The target is beta-hydroxyacyl-ACP dehydratase from Hyphomicrobiales: MNRTELLKLLPYGDAFLWIDRCFDIEPGRSIRAEMHYQSGHPILDAHFARGSKFVPGCLIVEQVCQAALALALSQTASKVTYLLGRVEARFEKMVPLSSTILCEVTIKPSATGVIVISGVSSVTGLGQIAKVKAVASPITGIAW

The starting nanobody, numbered sequentially along its chain, is: EVQLVESGGGLVQAGGSLRLSCVASGITISDNIMAWYRQPPGNERDWVATIIDESTMYADSVKGRFTVSRDNAKNTLYLQMNSLEPEDTATYYCWDKDTSIWGQGTLVTVSS

In silico complex, binder last:
């Protein structure tokens, strides 16, 4: 699933989509997503005004959550989105700009429609760089 | 006004094939996320397949046997169903994600 397809599926505009592609999609269970965080990007370059440039930790979390939303929305027959209720993240390594971050994301649904999100992020040559856990609740009444 | 009309259902023997069609009006299917769902007798509606541009996704129970496709010139969504099993017996619905509109359904009965 490429960026054009993701923009149709997800409620985000192009400037806030932190996924270049999704692959290895196991409906209702798991997804892989990657993003290249290119040096020269206005938001990424502004993260630290001077010195070394790194991928913001909040965007590593966002990439995991966007992948989880893509997985959830690909098979949902309703016009819902999800509101984050709880996020835990462990950042194990700093990631320099111009890196590609791969996240491996699983979801576990519940009887209430709440989803439990687990993500592991890695970079070739660095190994695992972060772990993310989140809980999201479905909301309705927002038009997409 | 948006309408989705399914056709091509019927009675088929196990191991047989059917092609379902969903003709759309009031939307352009090439721009939209389209899906197939099915409702077995006495059960809830289950997801079957989704198509987004060139990407297709399938439920585990139909993967390798069913193919979703579309003809943009005819504004028609297809479900090719091969190697049909009695468990595939259901009413099949076409669904447009952007409008949340359902078709009326087409019944598929697979006999053993």
């Amino acid at each position: 699933m490429n960026r054009t397809e993701l923009l149709k599926l997800l409620p985000y505009g192009d400037a806030f989509l932190w996924i270049d592609r999704c692959f290895d999609i196991e409906p209702g269970r798991s997804i892989r997503a990657e993003m290249h965080y290119q040096s020269g990007h206005p938001i990424l370059d502004a993260h630290f005004a001077r010195g070394s440039k790194f991928v913001p930790g909040c965007l590593i979390v966002e990439q995991v959550c966007q992948a989880a939303l893509a997985l959830a929305l690909s098979q949902t027959a309703s016009k819902v989105t999800y509101l984050l209720g709880r996020v835990e993240a462990r950042f194990e390594k700093m990631v320099p700009l111009s890196s590609t971050i791969l996240c491996e994301v699983t979801i576990k649904p519940s009887a209430t429609g709440v989803i439990v999100i687990s993500g592991v992020s890695s970079v070739t040559g660095l190994g695992q760089i972060a772990k993310v856990k989140a809980v999201a609740s479905p909301i309705t009444g927002i038009a997409w | 006004e948006v309408q989705l009309v399914e056709s091509g259902g019927g009675l088929v023997q196990a191991g047989g094939s059917l092609r379902l069609s969903c003709v759309a009006s009031g939307i352009t299917i090439s721009d939209n996320i389209m899906a197939w769902y099915r409702q077995p007798p006495g059960n809830e509606r289950d997801w079957v397949a989704t198509i987004i541009d060139e990407s297709t996704m399938y439920a585990d129970s139909v993967k390798g046997r069913f193919t979703v496709s579309r003809d943009n010139a005819k504004n028609t969504l297809y479900l090719q169903m091969n190697s049909l099993e009695p468990e595939d017996t259901a009413t099949y619905y076409c669904w447009d994600k952007d409008t949340s509109i359902w078709g009326q359904g087409t019944l598929v009965t697979v006999s053993s």

Every structure and binding effect described here is a model's prediction, and none is an experimental finding.

What happens when the starting nanobody, the first template, receives I52A in CDR2 and S100L in CDR3? The mutant is predicted to bind much more weakly. I52 lies against the target's E5, K8 and L9, whereas S100 only grazes target K79. The mutant cannot be placed reliably, so its contacts are unknown. Alanine may be too small to cover I52's patch, though the paired edits prevent a firm attribution.

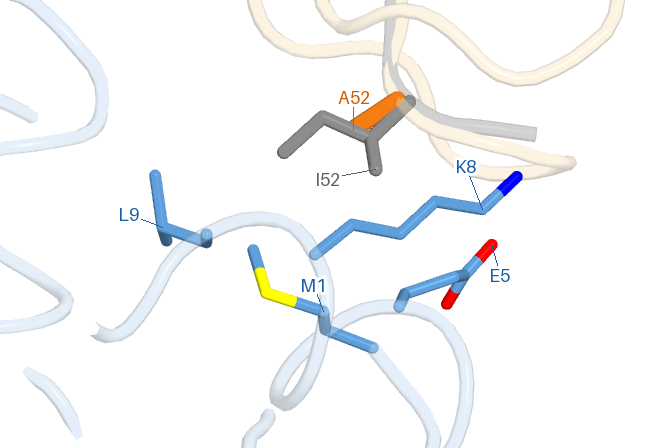
I52A, overlaid on the earlier design's pose, is shown near M1, E5, K8 and L9, with the old side chain gray, the new one orange and target residues blue. Each close-up shows one of several predicted models, with close polar atoms joined by dashes; a bond that most other predictions lack is treated as absent in the text.

How does S30T in CDR1 fare alongside S55R in CDR2? Predicted binding is again much weaker. S30 hardly reaches target K8, but S55 hydrogen-bonds to target E5 through both backbone and side chain. No dependable pose emerges. Arginine might seem a natural partner for glutamate, yet it may be too long to replace serine's close-range bond.

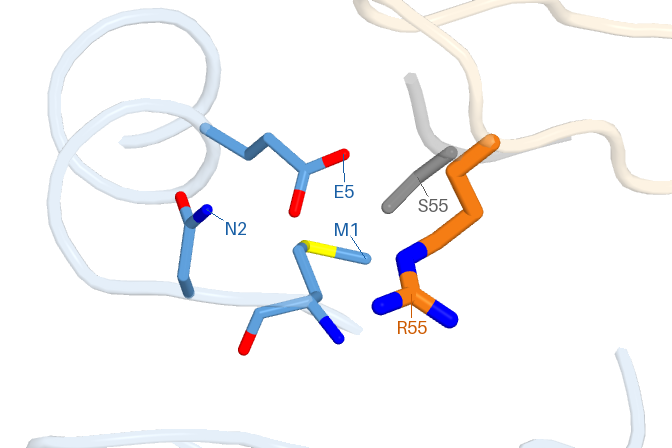
S55R is shown with target M1, N2 and E5.

What about Y58A in CDR2 with S100N? This mutant is predicted to bind more weakly. The original residues only brush target P27 and K79, respectively, and the mutant's placement is uncertain. Such light contacts do not explain the loss.

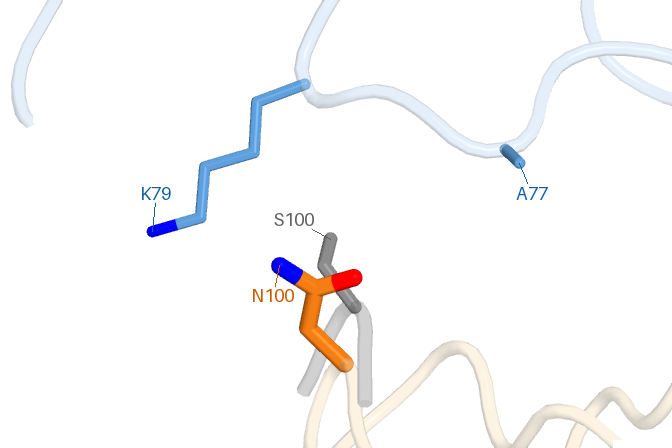
S100N is shown with target A77 and K79.

What follows from two CDR2 edits, T50I and S55T? Predicted binding is about the same, and the template stays. Isoleucine gives up T50's hydrogen bond to the backbone of target S74 and rests against that residue instead. Threonine retains a hydroxyl at 55 and both bonds to target E5. Elsewhere, binder D60 gains a salt bridge with target R29.

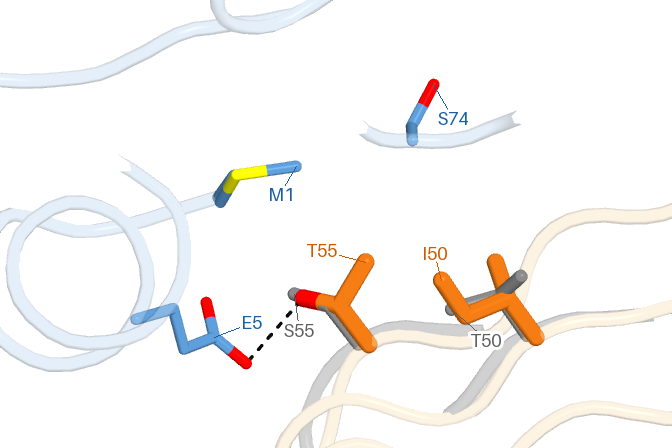
S55T and T50I are shown with target M1, E5 and S74.

Where does D53G in CDR2 lead when paired with S100L? The mutant is predicted to bind about as tightly as the template and is not kept. D53 forms a salt bridge with target K8 but sits near the like-charged E5. Glycine removes both attraction and repulsion, which may offset each other. L100 has no lasting contact, while binder S55 gains contacts with target M1 and the D60 bridge to target R29 appears again. Since S100L is tolerated here, I52A looks the likelier cause of the first mutant's loss.

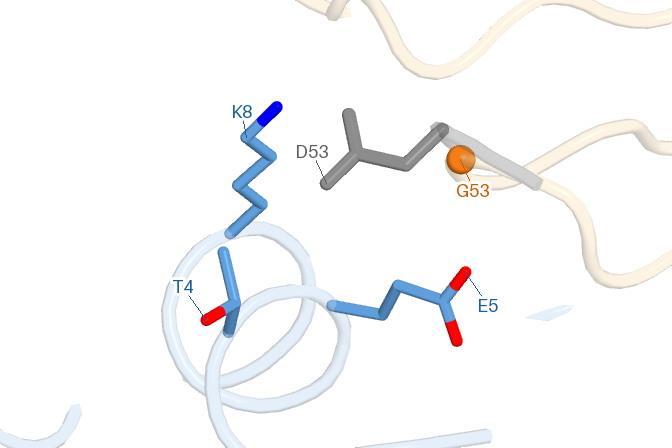
D53G is shown with target T4, E5 and K8.

Suppose two serines become alanine, through S55A and S100A? Binding is predicted to be weaker, and the pose is unresolved. Alanine at 55 lacks the hydroxyl that bonds to target E5. That is a plausible cause, given how little S100 touches, but neither edit is tested alone.

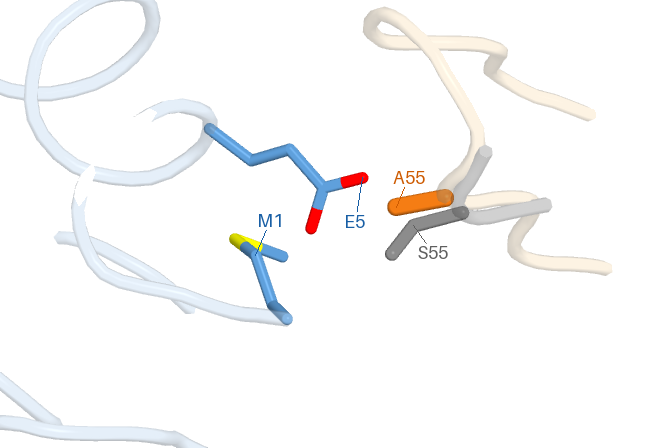
S55A is shown with target M1 and E5.

What does K97R in CDR3 do by itself? The mutant is predicted to bind more tightly and becomes the template. Lysine only skims target L9, L73, T76, S78 and K79. Arginine hydrogen-bonds to the backbone of target K8 and L9 and lies against L9, K79 and W144. Its broad guanidinium group offers several hydrogen-bond donors and a flat face for packing, which apparently outweigh the nearby positive charge of K79. Framework Y37 also gains a bond to the backbone of target T76.

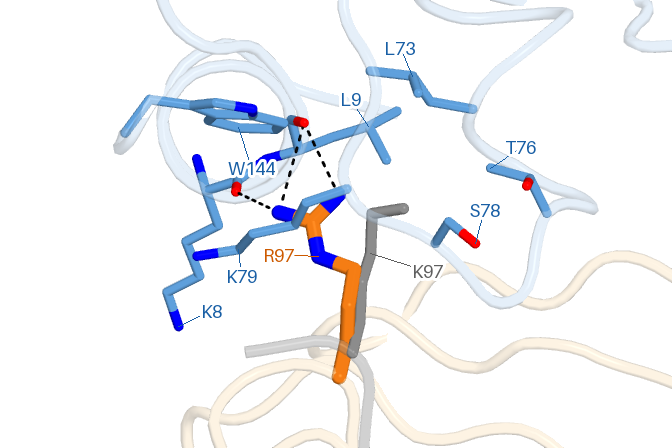
K97R is shown with target K8, L9, L73, T76, S78, K79 and W144.

On this template, how does D53G combine with T28I in CDR1? Predicted binding is essentially unchanged, so neither edit is retained. Position 28 has no persistent target contact with either side chain. Glycine again sheds both the bridge to target K8 and the repulsion from E5, and binder Y37 loses its bond to target T76.

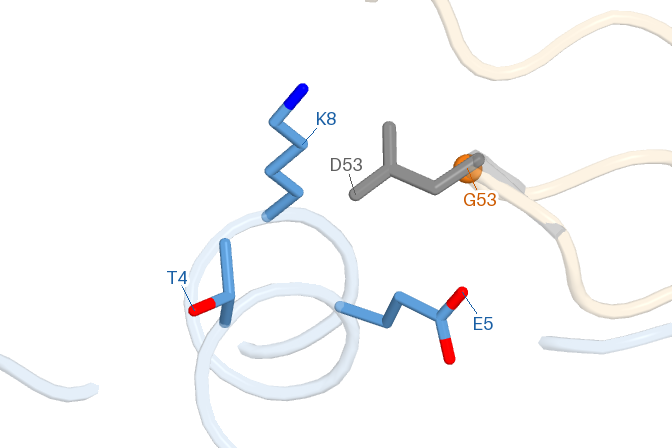
D53G is shown beside target T4, E5 and K8.

And if D53G is paired with T56I in CDR2? This mutant is predicted to bind more tightly, and both edits enter the template. G53 only grazes target E5, neither threonine nor isoleucine at 56 holds a target contact, and binder T50 now packs against target S74. The contacts do not clearly account for the gain. D53G made little difference with other partners, so T56I may help indirectly, perhaps by shaping the loop, but it is never tested alone.

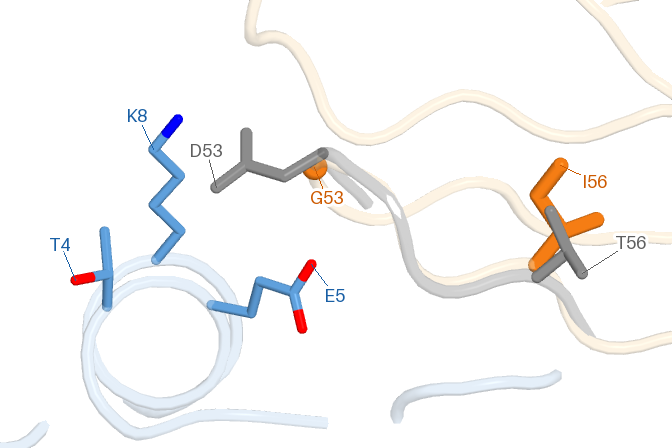
D53G and T56I are shown with target T4, E5 and K8.

What comes of G53K together with D98N in CDR3? The prediction is weaker binding. Lysine reaches target E5, which glycine hardly touches, but packs there without forming a salt bridge. Position 98 has no stable contact in either design. Binder D31 loses a salt bridge with target K8 that the template has, possibly because the new positive charge disturbs that pairing.

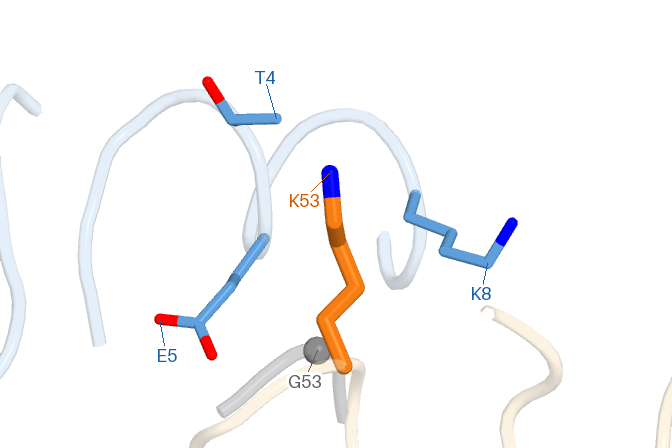
G53K is shown with target T4, E5 and K8.

How does the single edit I52L compare with the template? It is predicted to bind more weakly. Both isomers contact target M1, E5 and L9. However, binder T50 stops packing against target S74, while W95 gains a bond to the backbone of target A77. Leucine branches farther from the backbone, so the result suggests that shape matters here as well as hydrophobicity.

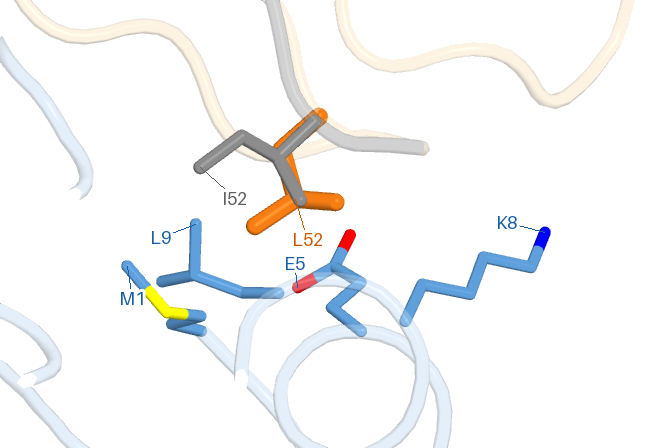
I52L is shown with target M1, E5, K8 and L9.

What about I52T, also on its own? Binding is predicted to be much weaker, and no reliable pose is found. Threonine preserves isoleucine's branching but is smaller and polar, so it probably covers target M1, E5 and L9 poorly. Together with the leucine result, this points to a need for both nonpolar bulk and the particular shape of isoleucine.

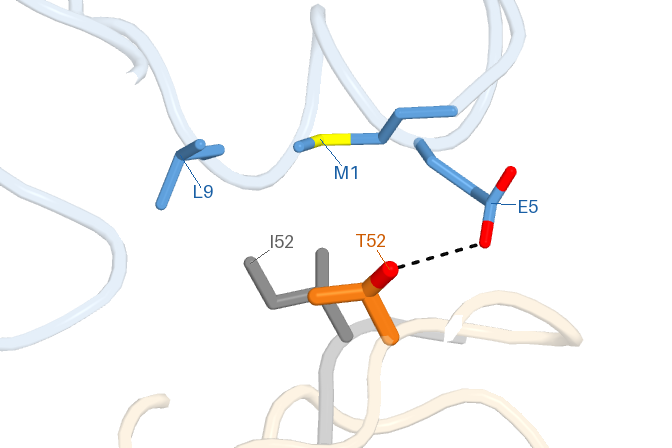
I52T is shown with target M1, E5 and L9.

What is the effect of T50Y and Y58F together? The mutant is predicted to bind much more weakly. Tyrosine replaces T50's bond to the backbone of target S74 with bonds to the backbone of L73 and T76, and it packs against S74 and Q75. F58 loses the faint contact with target P27. Binder D98 gains a salt bridge to target K79, but D31 loses its bridge to target K8 and I52 leaves target M1. The large ring at 50 may shift the nanobody, making new contacts at the expense of established ones.

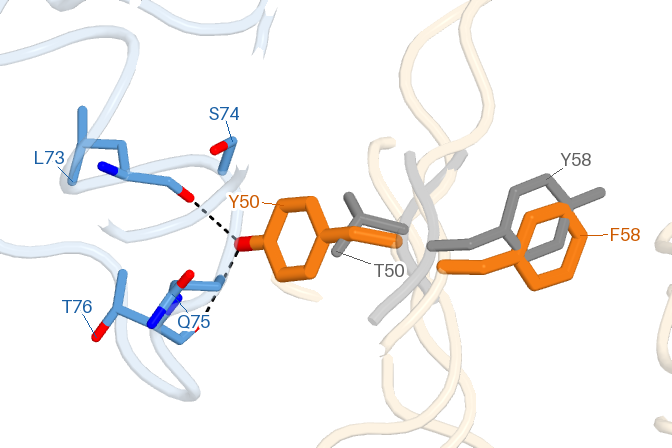
T50Y and Y58F are shown with target L73, S74, Q75 and T76.

How does the nanobody respond to D31G in CDR1 with S55D? Weaker binding is predicted. Glycine replaces D31's salt bridge to target K8 with a backbone hydrogen bond. D55 bonds to the backbone of target M1, but loses serine's bonds to E5 and puts a negative charge beside it. Binder E54 also loses its backbone bond to target E5, among other shifts. Both edits worsen charge pairing, so either could contribute.

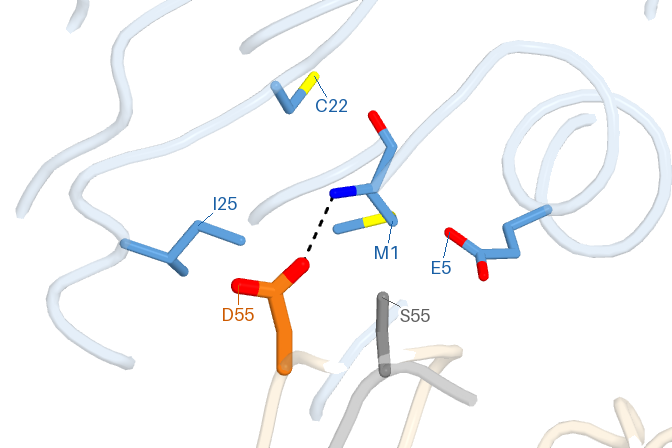
S55D is shown with target M1, E5, C22 and I25.

What happens with I33M in CDR1 and R97K? This mutant is predicted to bind more weakly. Methionine keeps I33's contact with target L9 but trades K8 for S74. Lysine loses arginine's bonds to the backbone of target K8 and L9 and only skims the site. Binder D31, T50 and W95 lose contacts too, although I52 gains one with target K8. The outcome agrees with arginine's earlier advantage, leaving methionine's share unclear.

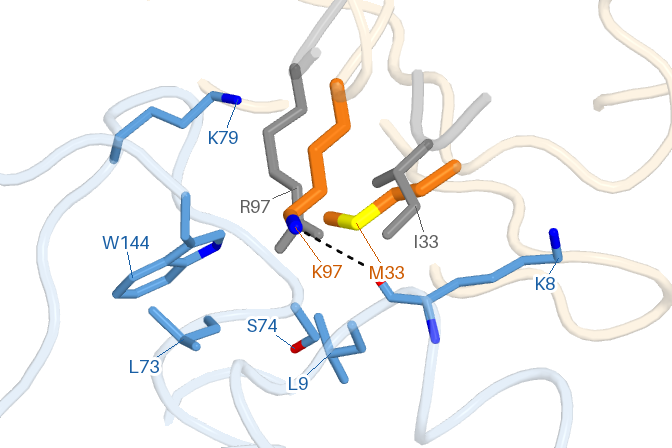
R97K and I33M are shown with target K8, L9, L73, S74, K79 and W144.

What if I52T is accompanied by S55Q? Predicted binding is much weaker, with no trustworthy pose. In the template, both positions contact target M1 and E5. Glutamine can form hydrogen bonds but has a longer reach than serine. Because I52T alone causes a large loss, this mutant says little about glutamine.

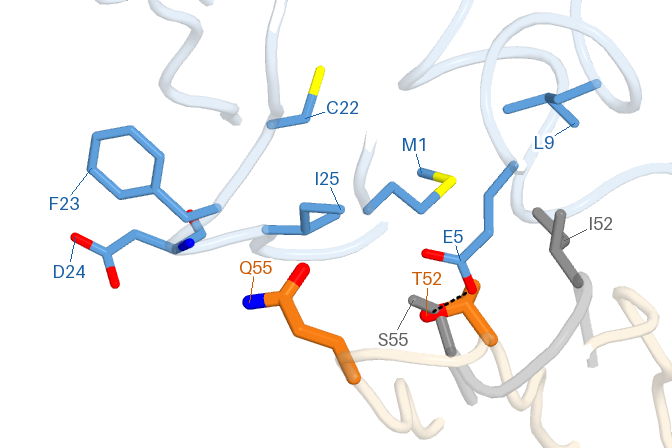
S55Q and I52T are shown with target M1, E5, L9 and I25, among other residues.

Where do two tyrosines, D31Y and D98Y, take the design? The mutant is predicted to bind much more weakly and cannot be positioned with confidence. Tyrosine cannot reproduce D31's salt bridge with target K8, while D98 has no regular contact to lose. Lost charge pairing or added bulk at either site could be responsible.

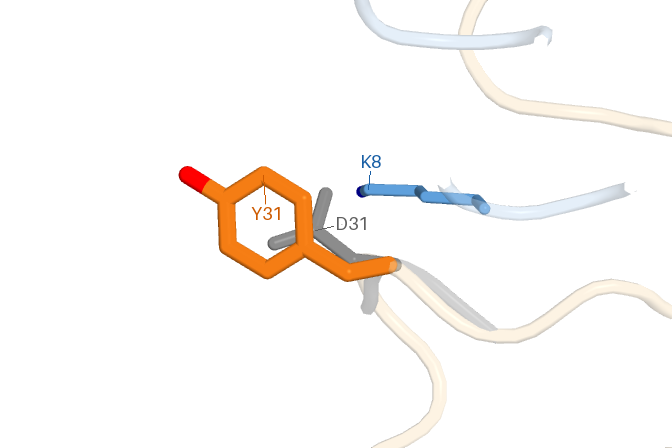
D31Y is shown with target K8.

How does S55T fare with M57L in CDR2? The mutant is predicted to bind more tightly and becomes the template. T55 preserves serine's packing against target M1 and both bonds to E5. M57 touches target M1, I25 and S74, whereas leucine keeps only I25, and binder I52 loses its contact with target M1. These reduced contacts do not explain the gain. The branched, less flexible side chains may steady the loop, but neither edit can be credited separately.

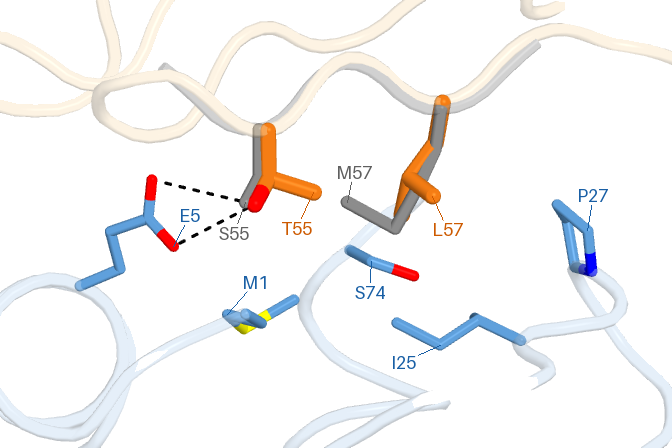
M57L and S55T are shown with target M1, E5, I25, P27 and S74.

This mutant is the best design overall and is predicted to bind much more tightly than the starting nanobody. It carries D53G, S55T, T56I, M57L and K97R: EVQLVESGGGLVQAGGSLRLSCVASGITISDNIMAWYRQPPGNERDWVATIIGETILYADSVKGRFTVSRDNAKNTLYLQMNSLEPEDTATYYCWDRDTSIWGQGTLVTVSS

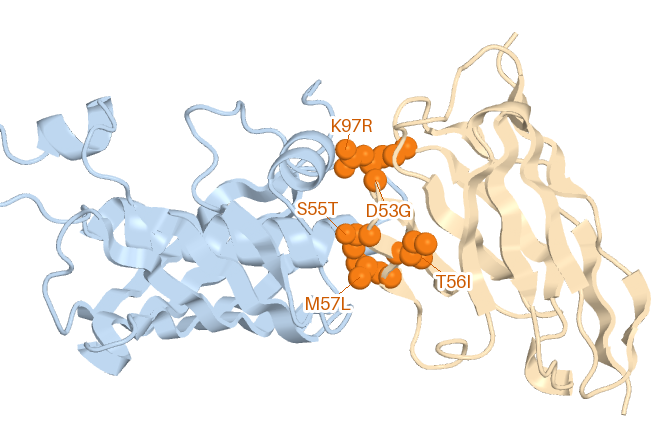
The final complex shows the target in pale blue, the binder in pale orange and the side chains that differ from the start as orange spheres.

For this target, the predictions favor covering the helical patch of E5, K8 and L9 with the binder's I33 and I52, with isoleucine at 52 preferred to every substitute tried. They favor a small hydroxyl side chain at 55 to bond with target E5, supported by the backbone of binder E54, and arginine at 97 to reach the backbone of target K8 and L9 and pack against W144. Compact T50 meets target S74, and L57 meets target I25. The binder's aromatic Y37, W47, W95 and W102 engage target P27, Q75, A77 and S78 in the final model, although no edit tests them.

The predictions argue against shrinking position 52 or making it polar, and against lysine at 97. With less certainty, because these edits come in pairs, they also disfavor a large ring at 50, lysine at 53, a charged or hydroxyl-free side chain at 55, and replacing D31, even though its salt bridge is not among the final model's main contacts.